Biochemist: The target is an AcrR family transcriptional regulator: MAPGTPSGRPPGRPPGRPRSSVDAEVFAATLRTVHELGYTRATVDRIAAAAGVAKTTIYRRWPSKGELITACLIDTFGPLPLTGRDRDEDLAAAIRWGVAKIGEPGVAAAFAGVFTDAVSDPALREVLTTRLQDPYRIALQEALGESEQRVLFVVDVVVGTLLHRMGITGEPMVESDVELMIDMLRHALRT

The starting nanobody, numbered sequentially along its chain, is: QLQLQESGPGLVKPSETLSLTCTVSGGSVNSAAYYWGWIRQPPGKGLEWIGHIHLGEFTYYEPSLENRVTISVDTSKNQFSLKLSSVTAADTAVYYCARITSTLELDHRGQGTLVTVSS

The predicted pose of the binder on its target:
Amino acid sequence: MAPGTPSGRPPGRPPGRPRSSVDAEVFAATLRTVHELGYTRATVDRIAAAAGVAKTTIYRRWPSKGELITACLIDTFGPLPLTGRDRDEDLAAAIRWGVAKIGEPGVAAAFAGVFTDAVSDPALREVLTTRLQDPYRIALQEALGESEQRVLFVVDVVVGTLLHRMGITGEPMVESDVELMIDMLRHALRT
Amino acid sequence: QLQLQESGPGLVKPSETLSLTCTVSGGSVNSAAYYWGWIRQPPGKGLEWIGHIHLGEFTYYEPSLENRVTISVDTSKNQFSLKLSSVTAADTAVYYCARITSTLELDHRGQGTLVTVSS
Repeated sequence: MAPGTPSGRPPGRPPGRPRSSVDAEVFAATLRTVHELGYTRATVDRIAAAAGVAKTTIYRRWPSKGELITACLIDTFGPLPLTGRDRDEDLAAAIRWGVAKIGEPGVAAAFAGVFTDAVSDPALREVLTTRLQDPYRIALQEALGESEQRVLFVVDVVVGTLLHRMGITGEPMVESDVELMIDMLRHALRT
Repeated sequence: QLQLQESGPGLVKPSETLSLTCTVSGGSVNSAAYYWGWIRQPPGKGLEWIGHIHLGEFTYYEPSLENRVTISVDTSKNQFSLKLSSVTAADTAVYYCARITSTLELDHRGQGTLVTVSS
């Protein structure tokens, strides 16, 4: 830490998200529009209007709604909060992080919508696999010291549980639910 | 076991582009757990954040440098890079590449490389 830092925050510490980025404005408008209208009604036209940009500005960066939603989800999720010191703590942190992120306005609907689109769209599925799933799988494999297959199944359980809670049960997970899922997955990884 | 190593020219002419590469070993630049970034220390001054990138695509730059800086990732070589255009003597500094956590703390940093902007 350099001398002369006034509030204990070092000079050169990274700021959070850029305030005036066009991409950030489009992503915020995307989540807001999906939150207000639902995934299906949140068209690229409506997102562009909400962001105050031309539709062509969006299509120049993201060729489809699915790619826009994918980029928006990746940006919203950001880095996993892994310490690398204790695999049980890192597993719990990753699960709690996923639960918290999916609970942010518009995120659950955006995720469920792009998931549904990907079922019948191999190109979009490839984007989700390579741009969204693979980087989080790599992070989890490094932190947990587990095989790709076991990590992918952990992801399946967490994502599947969250989707079921949103779509069928209609209720968010409460703390005791989250604790149960963490305990089950810790136990499963020990076998 | 994670290691970060800066490389690139130590001397750059004014108005040209400063270009540095960070080679990462013992971890993946394509991991979703981290940002990958650049900081610098001008002579006699403190550390200055330049910018960082998440997953090769989501960039965050110091506003005063935003128009001159590009950070990119090459996953095939497990490297990330800094390009700073239109340099002046004010850009003379020791440049460090860094791994940055989800809470925006630097948990690993390279040894640093001096870049001098001079005719």

Every structure and binding outcome here comes from prediction, and nothing is measured.

What happens with nanobody substitutions Ala32 to Tyr in CDR1 and Ser102 to Ile in CDR3?

Structural biologist: The candidate ranks far lower than the start. Originally, Ala32 rests against target Pro135 and Tyr136, its backbone hydrogen-bonded to those of Leu80 and Pro135, while Ser102 meets target Pro79. Now the nanobody cannot be placed reliably. Tyrosine may be too bulky for that close approach, though neither substitution is isolated.

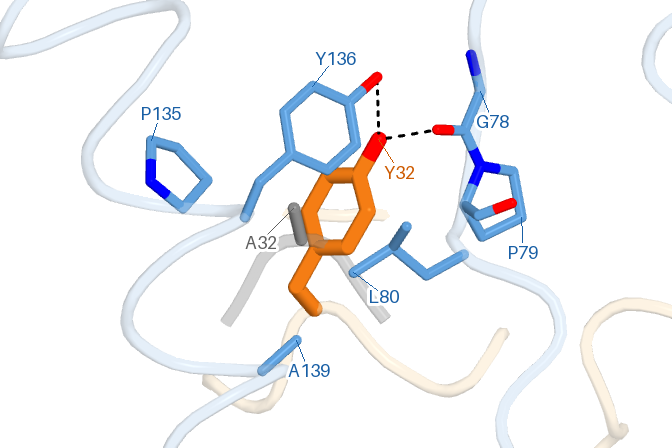
Ala32 to Tyr, with the old side chain gray, the new orange, and target residues including Leu80, Pro135 and Tyr136 blue. Only one of the repeated predictions is pictured each time, with dashes for its possible hydrogen bonds; some don't hold up in repeat predictions, and the text doesn't count them.

Biochemist: What about Leu104 to Trp in CDR3?

Structural biologist: Predicted affinity is essentially unchanged, so the start remains the incumbent. Leucine only grazes the target's loop from Arg13 to Gly16. Tryptophan lies against Pro14, Pro15 and Gly16 there in a shifted pose, but the extra contact brings no evident benefit.

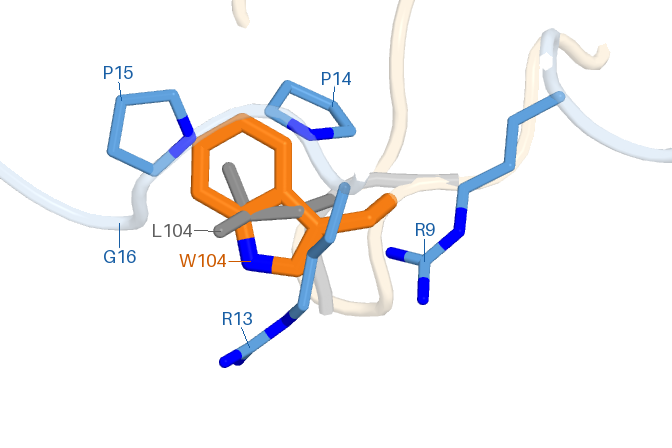
Leu104 to Trp beside target Pro14, Pro15 and Gly16.

Biochemist: And Ala33 to Ile in CDR1, with His54 to Ile in CDR2?

Structural biologist: The modelled interface deteriorates sharply. Ile33 reaches target Leu82 and Ala139, which alanine only brushes, but Ile54 keeps just Pro79 of histidine's contacts with target Gly78 and Pro79. The nanobody shifts, separating Phe58 from target Phe27 and Ala71, and Ser102 from target Pro79. Those losses may outweigh the gains.

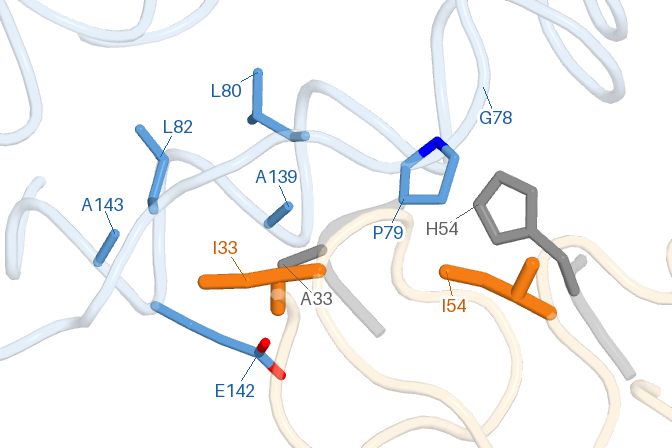
Ala33 to Ile and His54 to Ile near target Gly78, Pro79, Leu82 and Ala139.

Biochemist: How do Phe58 to Leu in CDR2 and Glu105 to Ala in CDR3 fare?

Structural biologist: This candidate outperforms in silico and becomes the incumbent. In a shifted pose, Leu58 retains target Ile74 and Asp75 while giving up Phe27 and Ala71. Position 105 stays peripheral, skimming target Arg9 instead of Arg13. These contacts don't explain the gain, and either substitution could be responsible.

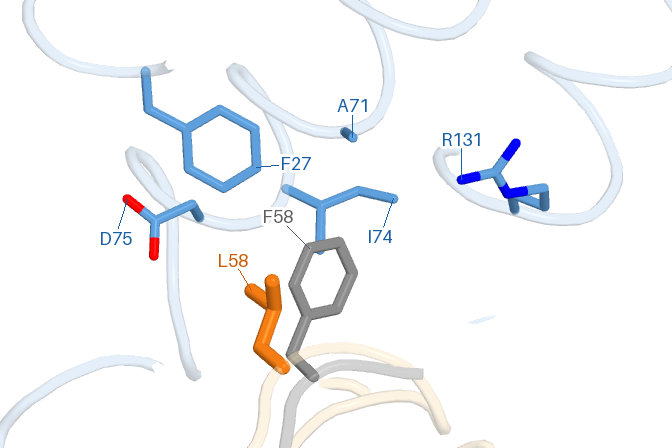
Phe58 to Leu near target Phe27, Ala71, Ile74 and Asp75.

Biochemist: From there, what about Asn30 to Ile and Ala32 to Ser in CDR1?

Structural biologist: Predicted affinity falls steeply. Position 30 still touches target Ile138, and Ser32 keeps alanine's contacts while adding a hydrogen bond to the backbone of target Pro135. The contacts show no obvious cause, although burying a hydroxyl can cost more than its hydrogen bond repays.

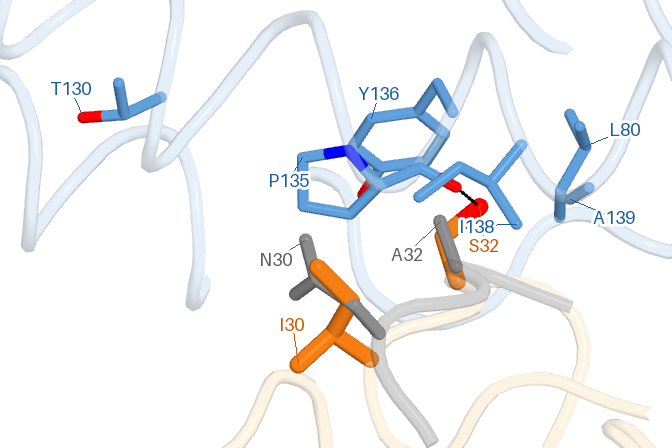
Asn30 to Ile and Ala32 to Ser near target Pro135, Tyr136 and Ile138.

Biochemist: And Ser31 to Ile in CDR1, with Leu104 to Gly?

Structural biologist: That pair ranks much lower. Ile31 extends serine's contact with target Ala139 to Ile138 and Glu142, but nanobody Ser28 loses its backbone hydrogen bond to that glutamate. Gly104, lacking a side chain, gives up leucine's contact with target Pro14. Either loss could matter.

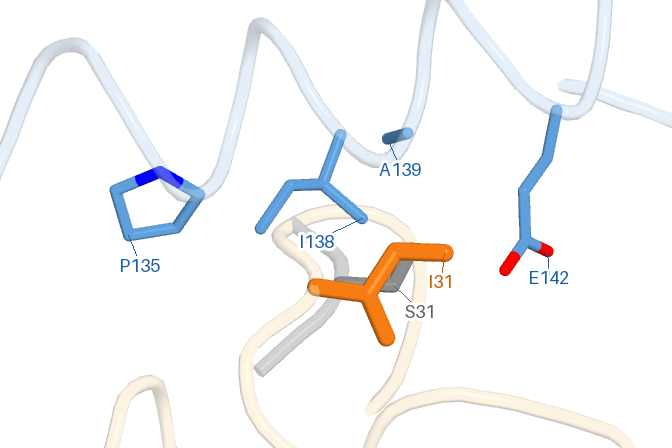
Ser31 to Ile beside target Ile138, Ala139 and Glu142.

Biochemist: What comes of Ser28 to Lys in CDR1 and Ser102 to Leu?

Structural biologist: Predicted affinity decreases greatly. Lys28 exchanges the hydrogen bond to target Glu142 for contact with Ile138, while Leu102, like serine, touches target Pro79. Nanobody Ser31 picks up a bond to that glutamate, but Ala32 loses its backbone bond with target Leu80, suggesting that CDR1 sits less well.

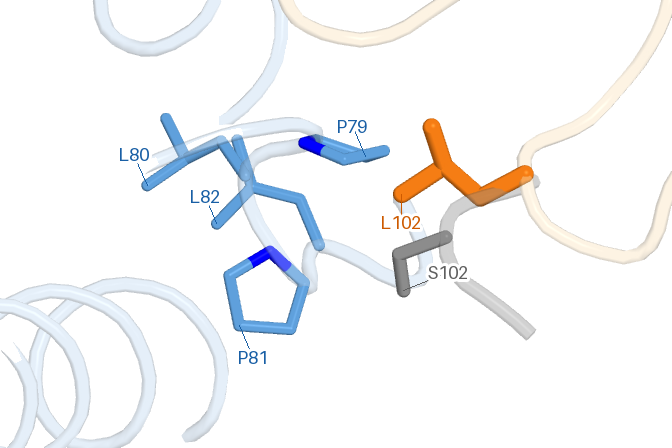
Ser102 to Leu beside target Pro79, Leu80 and Pro81.

Biochemist: How about Asn30 to Glu with His54 to Leu?

Structural biologist: The candidate underperforms in silico. Leu54 adds target Ile74 to histidine's contacts, a reasonable hydrophobic match. However, Glu30 largely withdraws from target Ile138, and Ser28 loses its bond to target Glu142. Weakened CDR1 contacts may mask any benefit at position 54.

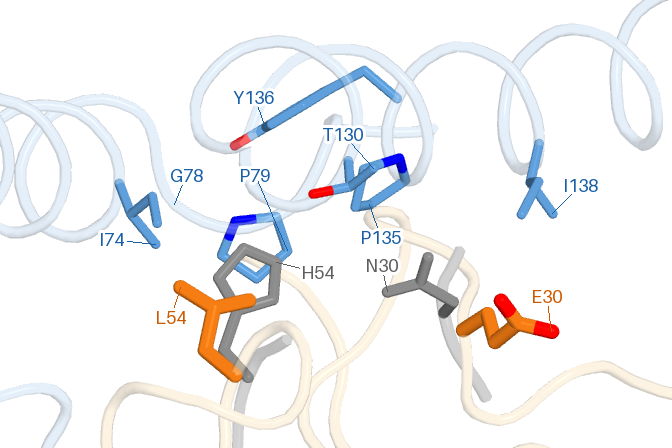
Asn30 to Glu and His54 to Leu near target Ile74, Pro79 and Ile138.

Biochemist: And Leu58 to Asp with Leu104 to Trp?

Structural biologist: The modelled interface deteriorates severely. Leu58 lies against target Ile74 and Asp75; aspartate instead forms a salt bridge with target Arg13 but brings its negative charge close to Asp75. Position 104 trades target Pro14 for Gly12. Since Trp104 alone is neutral in the starting design, Asp58 is the likelier cause, perhaps through repulsion and lost packing.

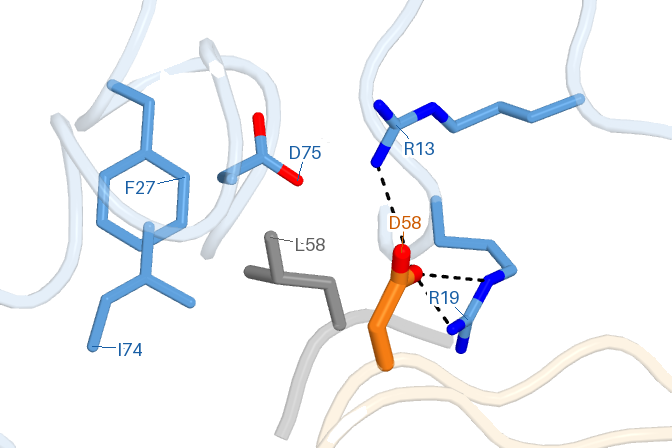
Leu58 to Asp near target Arg13, Ile74 and Asp75.

Biochemist: What do Ser28 to Arg and Ala32 to Leu do?

Structural biologist: Together they rank far lower. The incumbent uses these positions for backbone hydrogen bonds with target Glu142, Leu80 and Pro135, whereas this candidate has no dependable binding geometry. Crowding at position 32 is again plausible, though arginine may contribute.

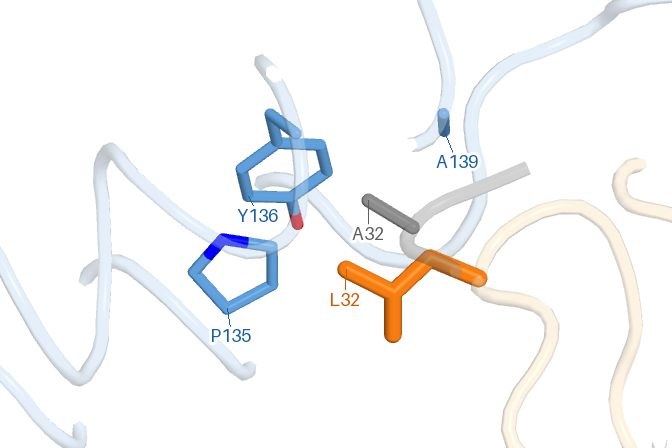
Ala32 to Leu beside target Pro135, Tyr136 and Ala139.

Biochemist: Suppose Ser31 to Ile is combined with Ala32 to Ser?

Structural biologist: Predicted affinity falls markedly. Ile31 again adds target Ile138 and Glu142, and Ser32 adds its bond to target Pro135. Meanwhile, nanobody Ser28, Asn30 and Leu58 lose their respective contacts with target Glu142, Ile138 and Ile74. The local gains seem to cost fit elsewhere.

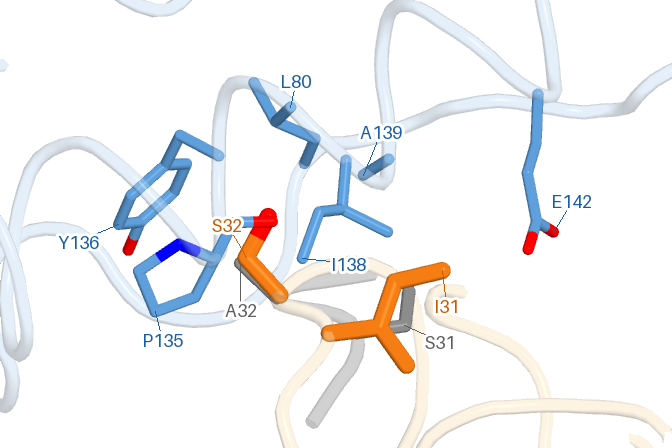
Ser31 to Ile and Ala32 to Ser near target Pro135, Ile138 and Glu142.

Biochemist: What about Ala32 to Phe and Ala33 to Thr?

Structural biologist: This candidate underperforms heavily in silico. Ala32 nestles against target Pro135 and Tyr136, and Ala33 lightly brushes the surface around target Leu82; with both replaced, no trustworthy arrangement emerges. Tyrosine, leucine and phenylalanine at position 32 all share this result, suggesting a size limit, although each comes with another substitution.

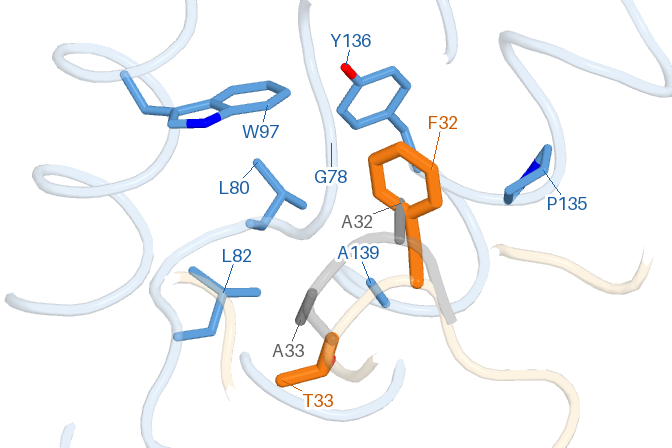
Ala32 to Phe and Ala33 to Thr near target Leu82, Pro135 and Tyr136.

Biochemist: And Ser31 to Arg alone?

Structural biologist: It ranks lower. Arginine leaves target Ala139 for Ile138 and a salt bridge with Glu142. The charges match, but the pose shifts, breaking the backbone bonds from Ser28 to target Glu142 and from Ala32 to target Pro135. The long side chain apparently displaces more than it supplies.

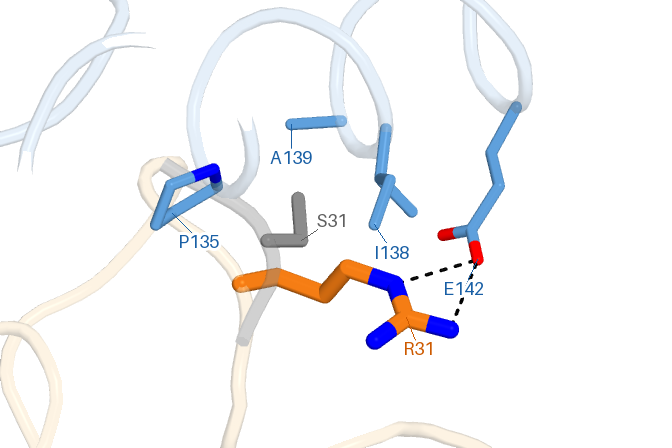
Ser31 to Arg beside target Ile138, Ala139 and Glu142.

Biochemist: How about Ser31 to Asn, with Thr103 to Asp in CDR3?

Structural biologist: Predicted affinity rises, making this the incumbent. Asn31 keeps target Ala139, adds Ile138 and hydrogen-bonds to Glu142. Unlike isoleucine or arginine, this compact amide leaves nanobody Ser28's bond intact. Position 103 has no persistent target contact before or after, so Asn31 offers the more visible explanation, but its effect isn't isolated.

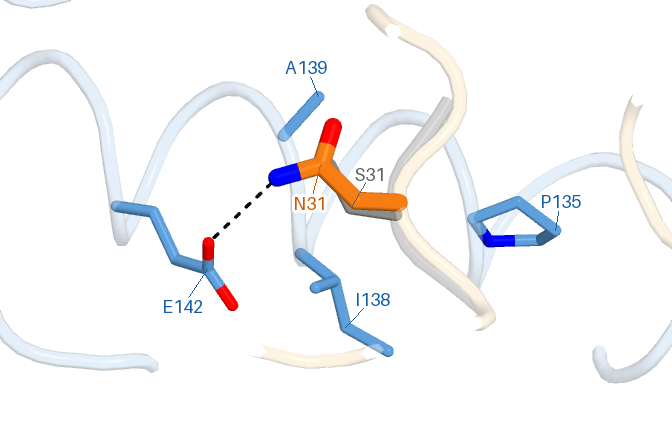
Ser31 to Asn beside target Ile138, Ala139 and Glu142.

Biochemist: What does His54 to Phe do on that background?

Structural biologist: The modelled interface improves, and the substitution is carried forward. Phenylalanine preserves histidine's contacts with target Gly78 and Pro79 and also reaches Ile74. A larger, nonpolar ring probably suits this hydrophobic patch. Leucine reaches the same residues, but its pairing with Glu30 prevents a clean comparison.

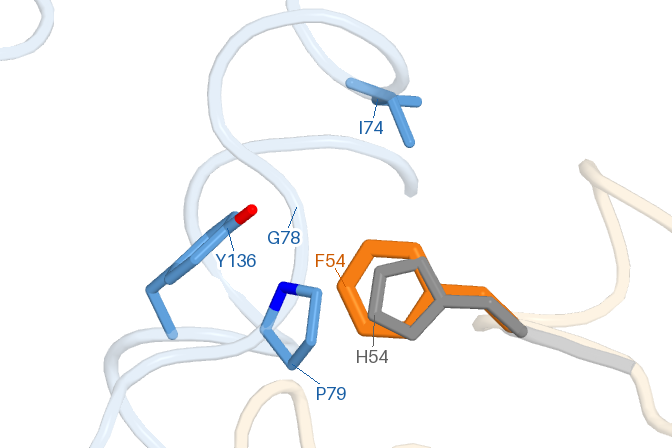
His54 to Phe beside target Ile74, Gly78 and Pro79.

Biochemist: And His52 to Gln in CDR2, with Ser102 to Tyr?

Structural biologist: The candidate ranks about level, so the incumbent stays. Gln52 keeps target Pro14 but loses Pro15, while Tyr102 extends from target Pro79 to Pro81. The pose shifts, and the gains and losses may cancel.

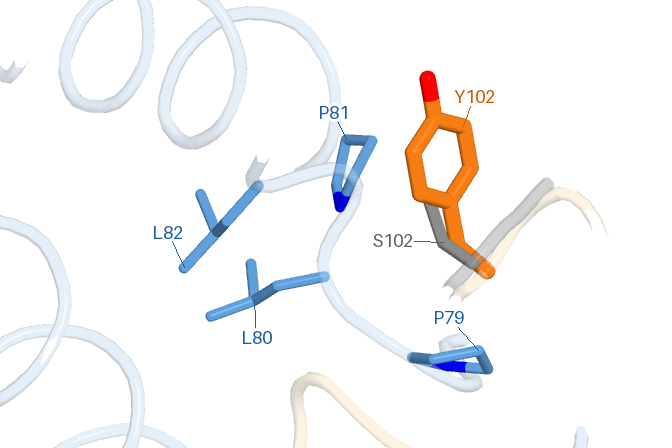
Ser102 to Tyr beside target Pro79 and Pro81.

Biochemist: Which design is best overall?

Structural biologist: The one carrying Ser31 to Asn, His54 to Phe, Phe58 to Leu, Thr103 to Asp and Glu105 to Ala. It ranks far higher than the start, with a confidently predicted interface. Its sequence is: QLQLQESGPGLVKPSETLSLTCTVSGGSVNNAAYYWGWIRQPPGKGLEWIGHIFLGELTYYEPSLENRVTISVDTSKNQFSLKLSSVTAADTAVYYCARITSDLALDHRGQGTLVTVSS

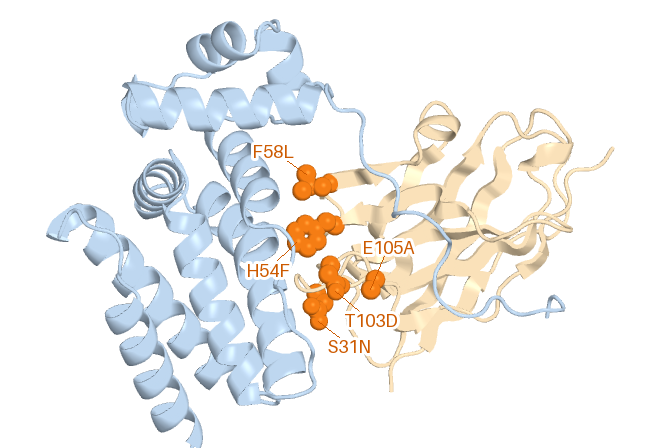
The final complex, with the target pale blue, the nanobody pale orange and side chains differing from the start as orange spheres.

Biochemist: So what does this target want from a binder?

Structural biologist: The predictions favor a CDR1 seated closely against the target helix spanning Pro135 to Glu142. That means small alanine at 32, with backbone bonds to target Leu80 and Pro135, and a compact hydrogen-bond donor at 31 that shares target Glu142 with Ser28.

In CDR2, they favor a nonpolar ring at 54 against target Ile74, Gly78 and Pro79, and an uncharged, hydrophobic residue such as leucine at 58. Nanobody Glu57 supplies a salt bridge to target Arg131, while the rings of Trp49 and His52 meet the target's proline-rich loop at Pro14 and Pro15.

They disfavor candidates with bulk or serine at 32, isoleucine or arginine at 31, long basic residues at 28, or negative charge at 58, though most of that evidence comes from paired substitutions. Extra contacts do not raise predicted affinity here when CDR1's backbone hydrogen bonds are lost in exchange.